# A nanobody interface on an MmcQ/YjbR family protein

The surface this nanobody covers combines a loop carrying a phenylalanine and a glutamate, a helical patch where basic residues flank a tryptophan, and neighboring strands and loops. It belongs to an MmcQ/YjbR family DNA-binding protein from Hyphomicrobiales. All complexes described here are computed models, and all binding outcomes are predictions rather than measurements.

Target sequence: MMAEAFRDIALSFAGTSEQPHFERTAFRVRRIYATVPPDGLSANLCLDPDGQDHFVSLRPDLFSKVPNKWGDRGWTRLALPSADPDVVMSALLHAWRLAAA

Starting nanobody: QVQLQESGGGLVQAGGSLRLSCAASGSVSSDYKAGWYRQAPGKEREFVAAIDDDGSTSYADSVKGRFTISRDNAKNTVYLQMNSLKPEDTAVYYCAVQFPRDPSRVYWGQGTQVTVSS

Modelled complex:
Amino acid sequence: MMAEAFRDIALSFAGTSEQPHFERTAFRVRRIYATVPPDGLSANLCLDPDGQDHFVSLRPDLFSKVPNKWGDRGWTRLALPSADPDVVMSALLHAWRLAAA
Amino acid sequence: QVQLQESGGGLVQAGGSLRLSCAASGSVSSDYKAGWYRQAPGKEREFVAAIDDDGSTSYADSVKGRFTISRDNAKNTVYLQMNSLKPEDTAVYYCAVQFPRDPSRVYWGQGTQVTVSS
């Protein structure tokens, strides 16, 4: 998946806006739930620990825990080039639901 | 609960150097991501530099090779070394930090003025 396609999926969720965030692009509803670095080769998703365990177990080729306390709180890296849209949609929905609450 | 204090701004001639500091106090842990932003009159605030908790750095293209961000975790302080300053670097410079305990919250300093004269 290209970073542009990821962006389009994120913006399809109700109330989502796109904004700069340090060197990254961030997607926010009430809180930031996803960020993309300038190279567009990955995304970080703000999941909860249970959601993180689920996606990392389901697709360890795509999802990994962000290191240190960021990952301990549920931040999860998604590799974009090989990611299929249905997995991305599912993970983004989970992150968006947590951020919208 | 976190306070950020910038210092080191001032008036400098083109080609000169300044070193900005941002001291964090309050409920500070060393796992923060930090950055510098700047805002010139009548313009949007723009990203300048960032440093992750592991020391990895990123820079805006306009400052690459001239500015260096660094951190001293023992002092909870972030620095911006600004060399080869140009009049277009004139702006209010803001420190920003983000903690893993609340990743959506960004703490901002009040800003410090940097003025570069020819």

Numbering runs sequentially along each chain, without an antibody scheme. At the start, binder Lys33, Tyr37, Phe47, Ala50, Ala96 and Gln98 surround target Phe22, and Lys33 forms a salt bridge with target Glu23. Each step makes replacements in the parent sequence, meaning the best binder so far.

## The helical patch and the Phe22 loop

In step 1, the p.Pro100Gln variant is predicted to bind the target worse. Pro100 in CDR3 rests against target Lys69 and Trp70, whereas the variant has no reliably modeled pose. In this parent sequence, the rigid proline may help hold the loop in shape, and it is retained.

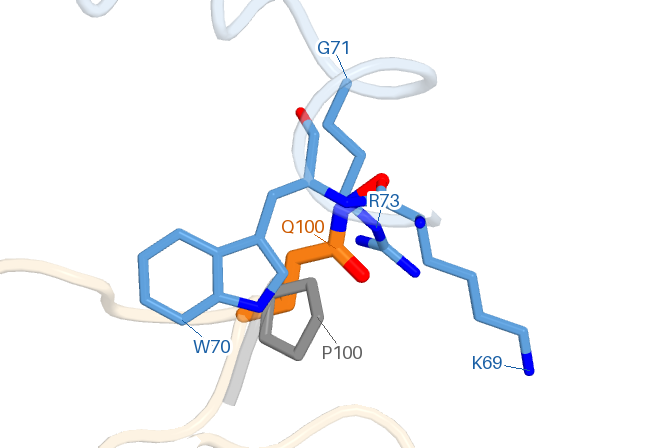
Replacement p.Pro100Gln, with the old side chain gray, the new one orange, and target Lys69, Trp70, Gly71 and Arg73 blue. The close-ups each come from a single predicted structure, whose polar contacts are dashed; the text counts only contacts that most of the models share.

In step 2, p.Ser30Asp + p.Ser58Thr compromises predicted affinity. Ser30 in CDR1 has no consistent target contact, while Ser58 in CDR2 lies against target Glu23. The variant cannot be placed with confidence, and the effects of the added charge and the branched side chain cannot be separated. Neither is kept.

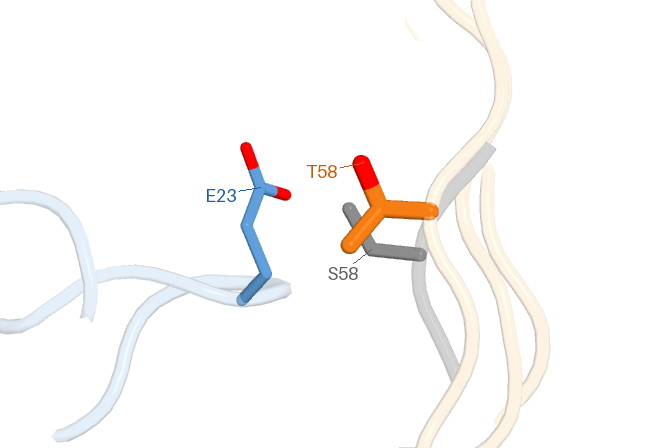
Replacement p.Ser58Thr beside target Glu23.

Step 3 models p.Ser58Asn + p.Val106Leu, which appears to enhance binding. Binder Asn58 meets target Glu23 as serine did. In CDR3, Val106 only grazes target His21, but the longer leucine packs against both His21 and Phe22. Better coverage of these rings is a plausible explanation, although neither replacement is tested alone. Both enter the parent sequence.

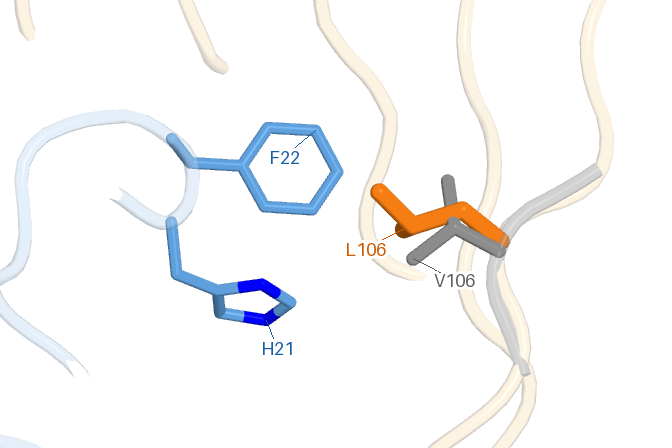
Replacement p.Val106Leu with target His21 and Phe22.

## CDR2 and its target neighbors

In step 4, the p.Asp53Glu variant is expected to bind worse. Binder Asp53 hydrogen-bonds to target Asn68. Glutamate, one methylene longer, merely rests against Asn68 and bonds to target Trp70 instead, while binder Pro100 loses contact with target Lys69. Since the charge is unchanged, reach seems to matter here. Asp53 stays.

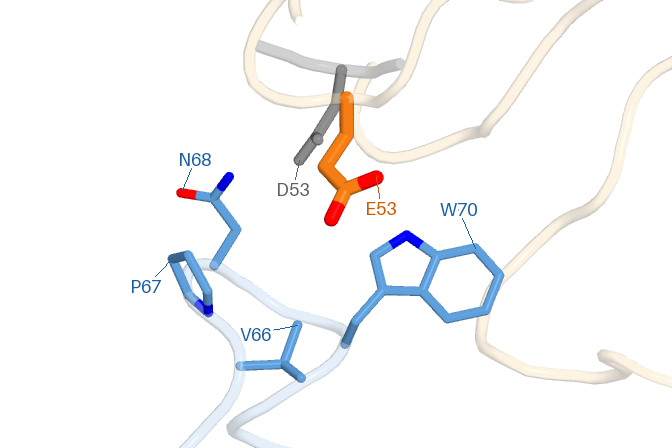
Replacement p.Asp53Glu with target Val66, Pro67, Asn68 and Trp70.

In step 5, the p.Asn58Thr replacement lowers computed affinity. Either side chain touches target Glu23, but with threonine, binder Ala96 no longer meets target Phe22. Branching close to the backbone may shift how the target loop sits against the nanobody. The parent sequence keeps Asn58.

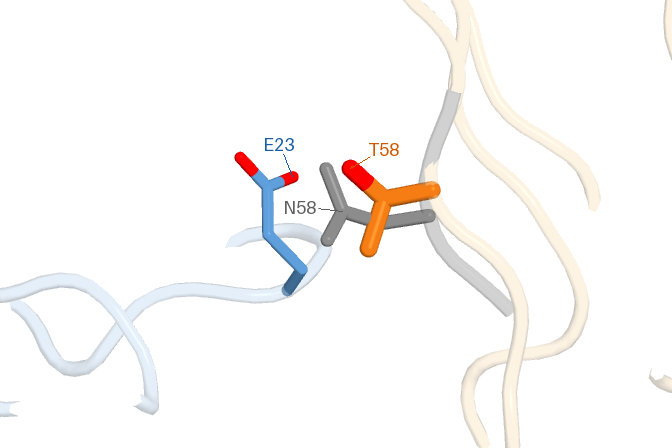
Replacement p.Asn58Thr next to target Glu23.

## Around target His21 and Phe22

Step 6 models p.Val28Ile + p.Leu106Val, and the pair appears to impair binding. Binder position 28 in CDR1 makes no lasting target contact with either residue. Returning to valine at 106 trades packing on target His21 and Phe22 for a glancing touch on His21. This supports a role for leucine's extra reach, though an indirect effect of Ile28 remains possible. Both replacements are dropped.

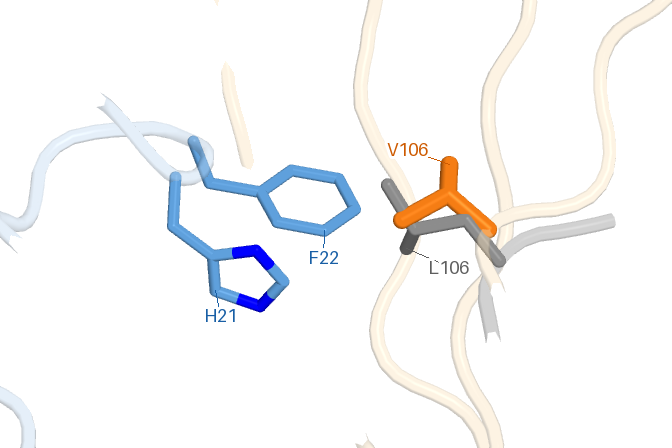
Replacement p.Leu106Val with target His21 and Phe22.

In step 7, the p.Ala50Met + p.Phe99Pro variant is predicted to bind far worse. Binder Ala50 sits directly against target Phe22, and binder Phe99 just brushes target Trp70. No dependable pose emerges for the variant. Methionine could crowd the space that Phe22 occupies, proline could distort CDR3, or both could contribute. The parent sequence is unchanged.

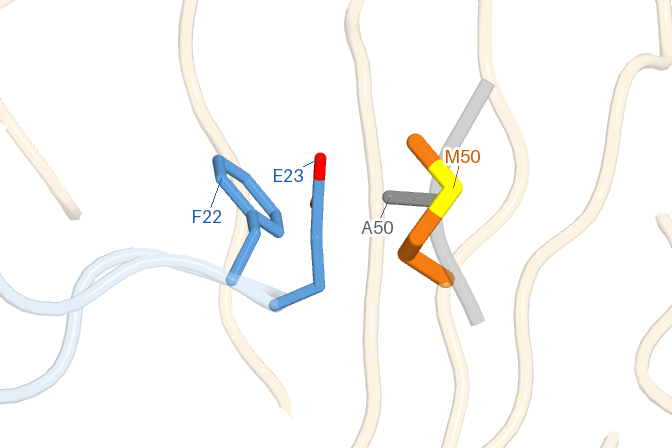
Replacement p.Ala50Met with target Phe22 and Glu23.

## CDR3 and the target tryptophans

In step 8, p.Asn58Thr + p.Pro100Leu compromises modeled affinity. Binder Thr58 still touches target Glu23. Leu100 keeps proline's contacts with target Lys69 and Trp70, but packs against target Arg73 where the proline backbone made a hydrogen bond. Binder Asp31 loses its backbone bond to Trp70 and binder Ala96 loses target Phe22, although binder Asp52 is no longer close to the like charge of Glu23. Thr58 is already unfavorable alone, so leucine's share is unclear. Neither is carried forward.

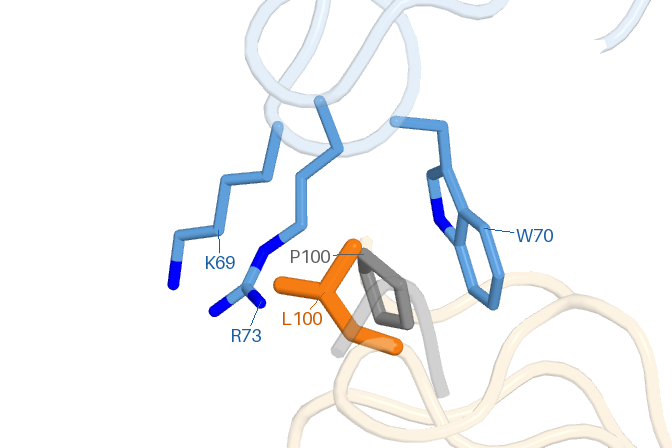
Replacement p.Pro100Leu with target Lys69, Trp70 and Arg73.

Step 9 models p.Pro103Leu, which appears to strengthen binding. Pro103 in CDR3 touches only target Trp75. Leucine reaches target Arg31, Trp70 and Trp75, and its backbone hydrogen-bonds to that of target Ile32. The gain probably reflects both a larger nonpolar side chain against the tryptophans and a backbone freed from proline's ring, with an amide hydrogen available.

The surrounding contacts also shift. Binder Asp31 gains a salt bridge to target Arg73, and binder Asp53 settles against target Asn68 and Trp70. Binder Gln98 loses its hydrogen bond to target His21, and binder Pro100 loses its Lys69 contact and its backbone bond to Arg73. Leu103 joins the parent sequence.

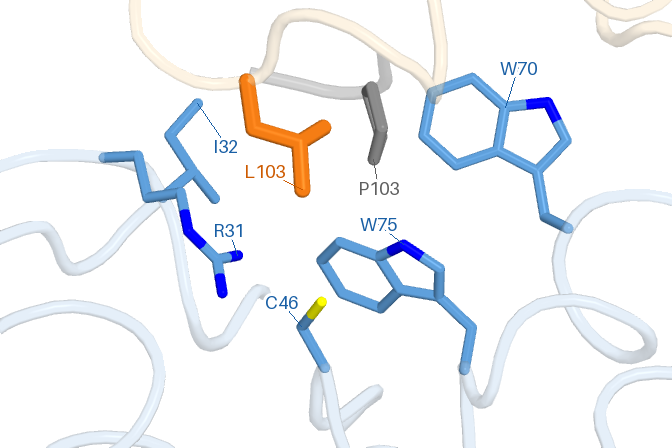
Replacement p.Pro103Leu among target Arg31, Ile32, Cys46, Trp70 and Trp75.

In step 10, the p.Pro100Leu + p.Leu103Ala variant is expected to bind far worse. Binder Leu100 adds contact with target Lys69, but Ala103 retains only target Trp70, giving up Arg31, Trp75 and the backbone bond to Ile32. Among other shifts, binder Asp31 switches its salt bridge from target Arg73 to Lys69, and binder Asp53 switches its hydrogen bond from target Asn68 to Trp70. The shortened side chain at 103 is a likely contributor, though it is not isolated. The pair is discarded.

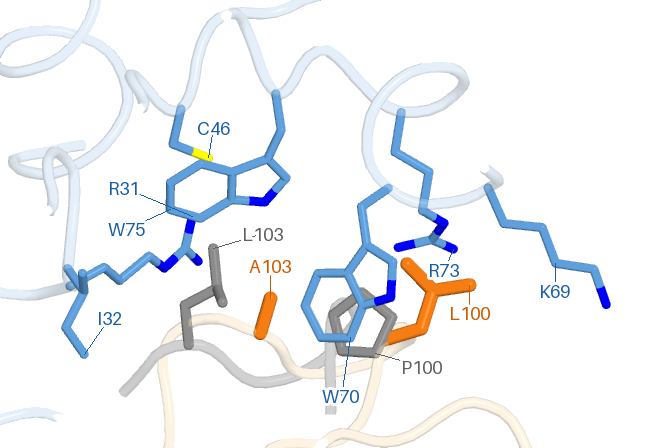
Replacements p.Pro100Leu + p.Leu103Ala with target Arg31, Ile32, Cys46, Lys69, Trp70, Arg73 and Trp75.

## From target Phe22 to Asn68

In step 11, p.Tyr32Pro + p.Leu106Ala sharply reduces predicted affinity. Tyr32 in CDR1 scarcely reaches target Trp70, while binder Leu106 lies against target Phe22. The variant's placement is too uncertain to read contacts from. Proline may disturb the backbone next to binder Lys33, and alanine may be too short to cover Phe22. Neither is kept.

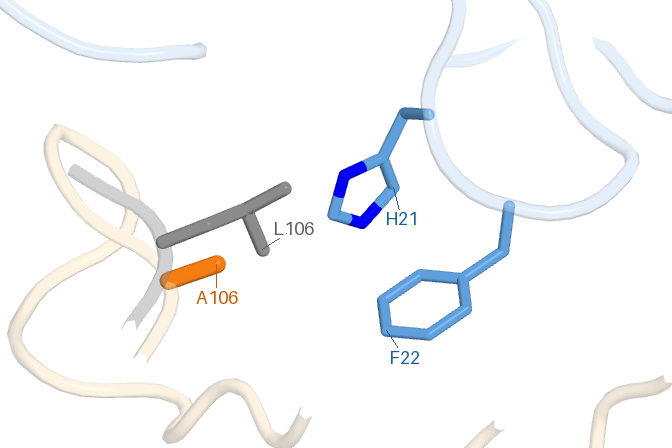
Replacement p.Leu106Ala with target His21 and Phe22.

Step 12 models p.Ala50Pro + p.Asp53His, which appears to impair binding severely. In CDR2, Ala50 contacts target Phe22, while Asp53 hydrogen-bonds to target Asn68 and the backbone of Lys69 and packs against Asn68 and Trp70. With no trustworthy pose for the variant, the causes are conjecture: proline may strain the strand, and a bulky histidine may not reproduce the carboxylate's bonds. The parent sequence stands.

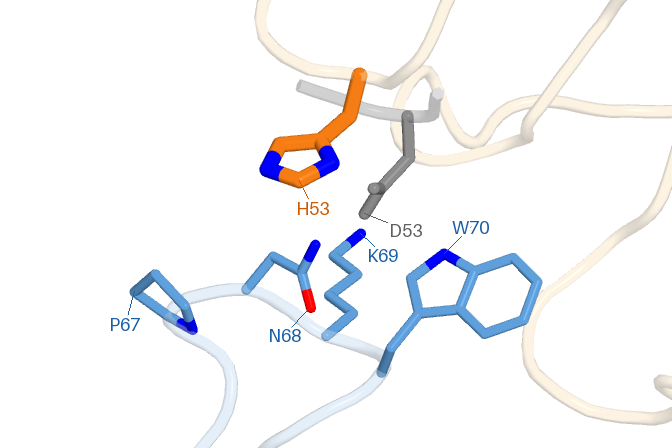
Replacement p.Asp53His with target Pro67, Asn68, Lys69 and Trp70.

## The arginine-rich edge

In step 13, the p.Ser104Leu variant is predicted to bind far worse. Ser104 in CDR3 bonds through its backbone to target Arg28. Leucine preserves that bond and adds packing against target Arg30 and Arg31. However, binder Leu103 loses its backbone bond to target Ile32, and binder Asp53 loses its packing on target Asn68 and Trp70. The added bulk seems to buy local contact at the expense of the wider fit, and Ser104 stays.

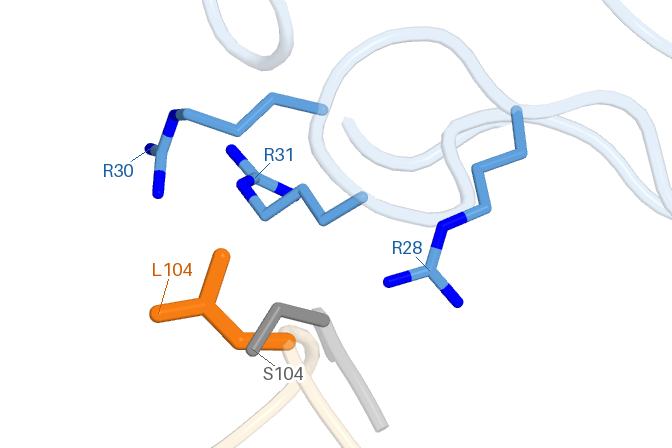
Replacement p.Ser104Leu with target Arg28, Arg30 and Arg31.

## The binder loops around target Trp70

In step 14, p.Lys33Asn + p.Gln98Asn greatly compromises computed affinity. Lys33 in CDR1 packs against target Phe22 and pairs with Glu23, while Gln98 in CDR3 touches target His21, Phe22 and Trp70. The variant finds no well-defined pose. Both side chains become shorter and the positive charge facing Glu23 disappears, any of which could matter. Both replacements are rejected.

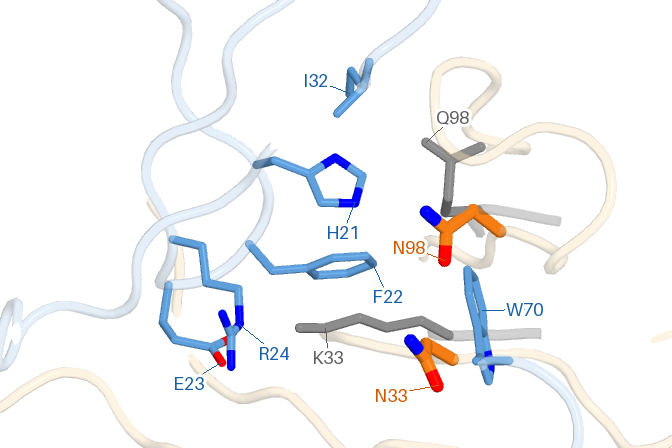
Replacements p.Lys33Asn + p.Gln98Asn with target His21, Phe22, Glu23, Arg24, Ile32 and Trp70.

Step 15 models p.Phe99Trp, which appears to weaken binding. Either aromatic side chain at this CDR3 position only skims target Trp70, and binder Gln98 regains its hydrogen bond to target His21. The contacts do not explain the decline. The replacement is not adopted.

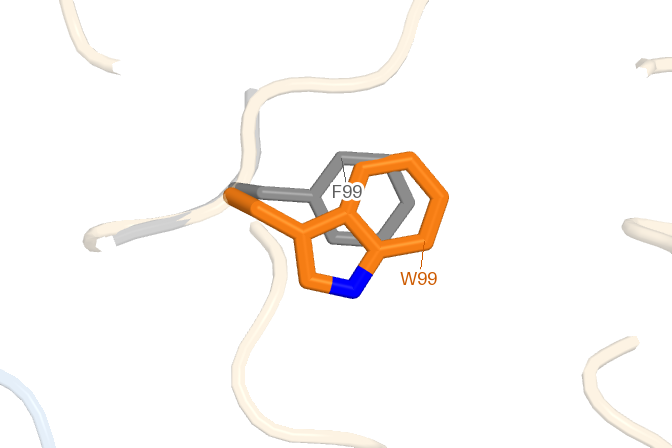
Replacement p.Phe99Trp, with no target residue near enough to be drawn.

In step 16, the p.Phe99Tyr + p.Pro100Gln variant is predicted to bind better. Binder Tyr99 remains at the fringe of target Trp70. Gln100 keeps proline's contacts with target Trp70 and Arg73, adds Lys69, and hydrogen-bonds to Arg73. Binder Asp52 and Asp54 gain hydrogen bonds to target Trp70 and Asn68, respectively. Binder Asp31 gains a salt bridge to Lys69 but loses its packing there and its backbone bond to Trp70, and binder Asp53 no longer rests on Trp70.

Both replacements enter the parent sequence. Gln100 alone is unfavorable in step 1, so its effect may depend on Tyr99 or on earlier changes such as Leu103, or tyrosine may supply the gain itself.

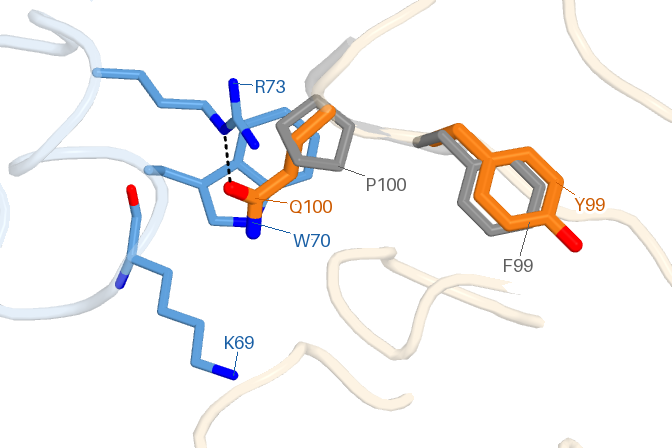
Replacements p.Phe99Tyr + p.Pro100Gln with target Lys69, Trp70 and Arg73.

In step 17, p.Asp52Glu + p.Ser104Phe causes a large loss of predicted affinity. Binder Asp52 hydrogen-bonds to target Trp70, and the backbone of binder Ser104 to target Arg28. The variant cannot be positioned reliably. Phenylalanine may be too bulky at 104, as leucine seems to be, and glutamate may overreach at 52. Neither is kept.

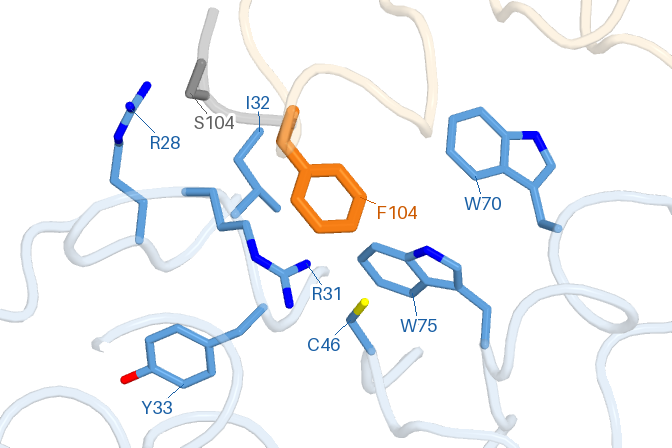
Replacement p.Ser104Phe, laid onto the parent sequence's pose, with target Arg28, Arg31, Ile32, Tyr33, Cys46, Trp70 and Trp75.

## The whole interface

The best design comes from step 16 and carries p.Ser58Asn + p.Phe99Tyr + p.Pro100Gln + p.Pro103Leu + p.Val106Leu. It is predicted to bind far better than the starting nanobody, and its interface is modeled with confidence.

Final nanobody: QVQLQESGGGLVQAGGSLRLSCAASGSVSSDYKAGWYRQAPGKEREFVAAIDDDGSTNYADSVKGRFTISRDNAKNTVYLQMNSLKPEDTAVYYCAVQYQRDLSRLYWGQGTQVTVSS

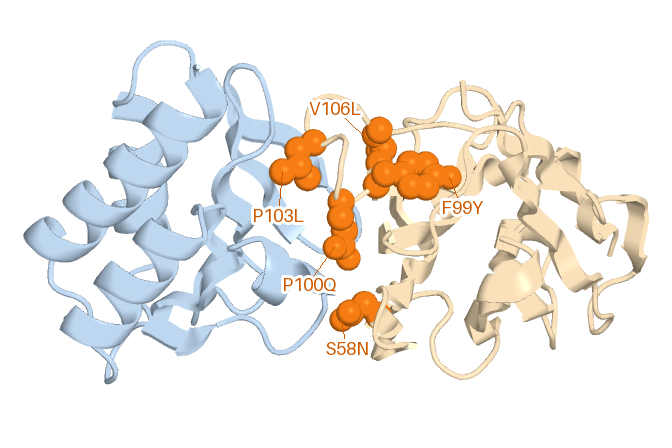
The final complex, with the target pale blue, the binder pale orange, and side chains that differ from the start as orange spheres.

The predictions favor a close-fitting enclosure for target Phe22, formed by binder Lys33, aromatic Tyr37 and Phe47, small Ala50 and Ala96, Gln98, and a side chain with leucine's reach at 106. Target Glu23 is met by the positive charge of binder Lys33 and by Asn58, which fares better than threonine.

Along the helical patch and target Asn68, the models favor acidic and polar partners. Binder Asp31 pairs with target Lys69 and Arg73, and short aspartates at 52 to 54 hydrogen-bond to target Trp70 or Asn68. Binder Gln100 bonds to Arg73, though it is favored only in the design that also holds Tyr99 and the earlier replacements. The clearest single gain is leucine at 103, which spans target Arg31, Trp70 and Trp75 and pairs its backbone with Ile32, next to a small binder Ser104.

The predictions argue directly against binder Glu53, Thr58, Trp99 and Leu104. With less certainty, because the replacements come in pairs, they also disfavor new prolines at 32, 50 or 99, larger side chains at 50 or 52, and shorter ones at 33, 98, 103 or 106.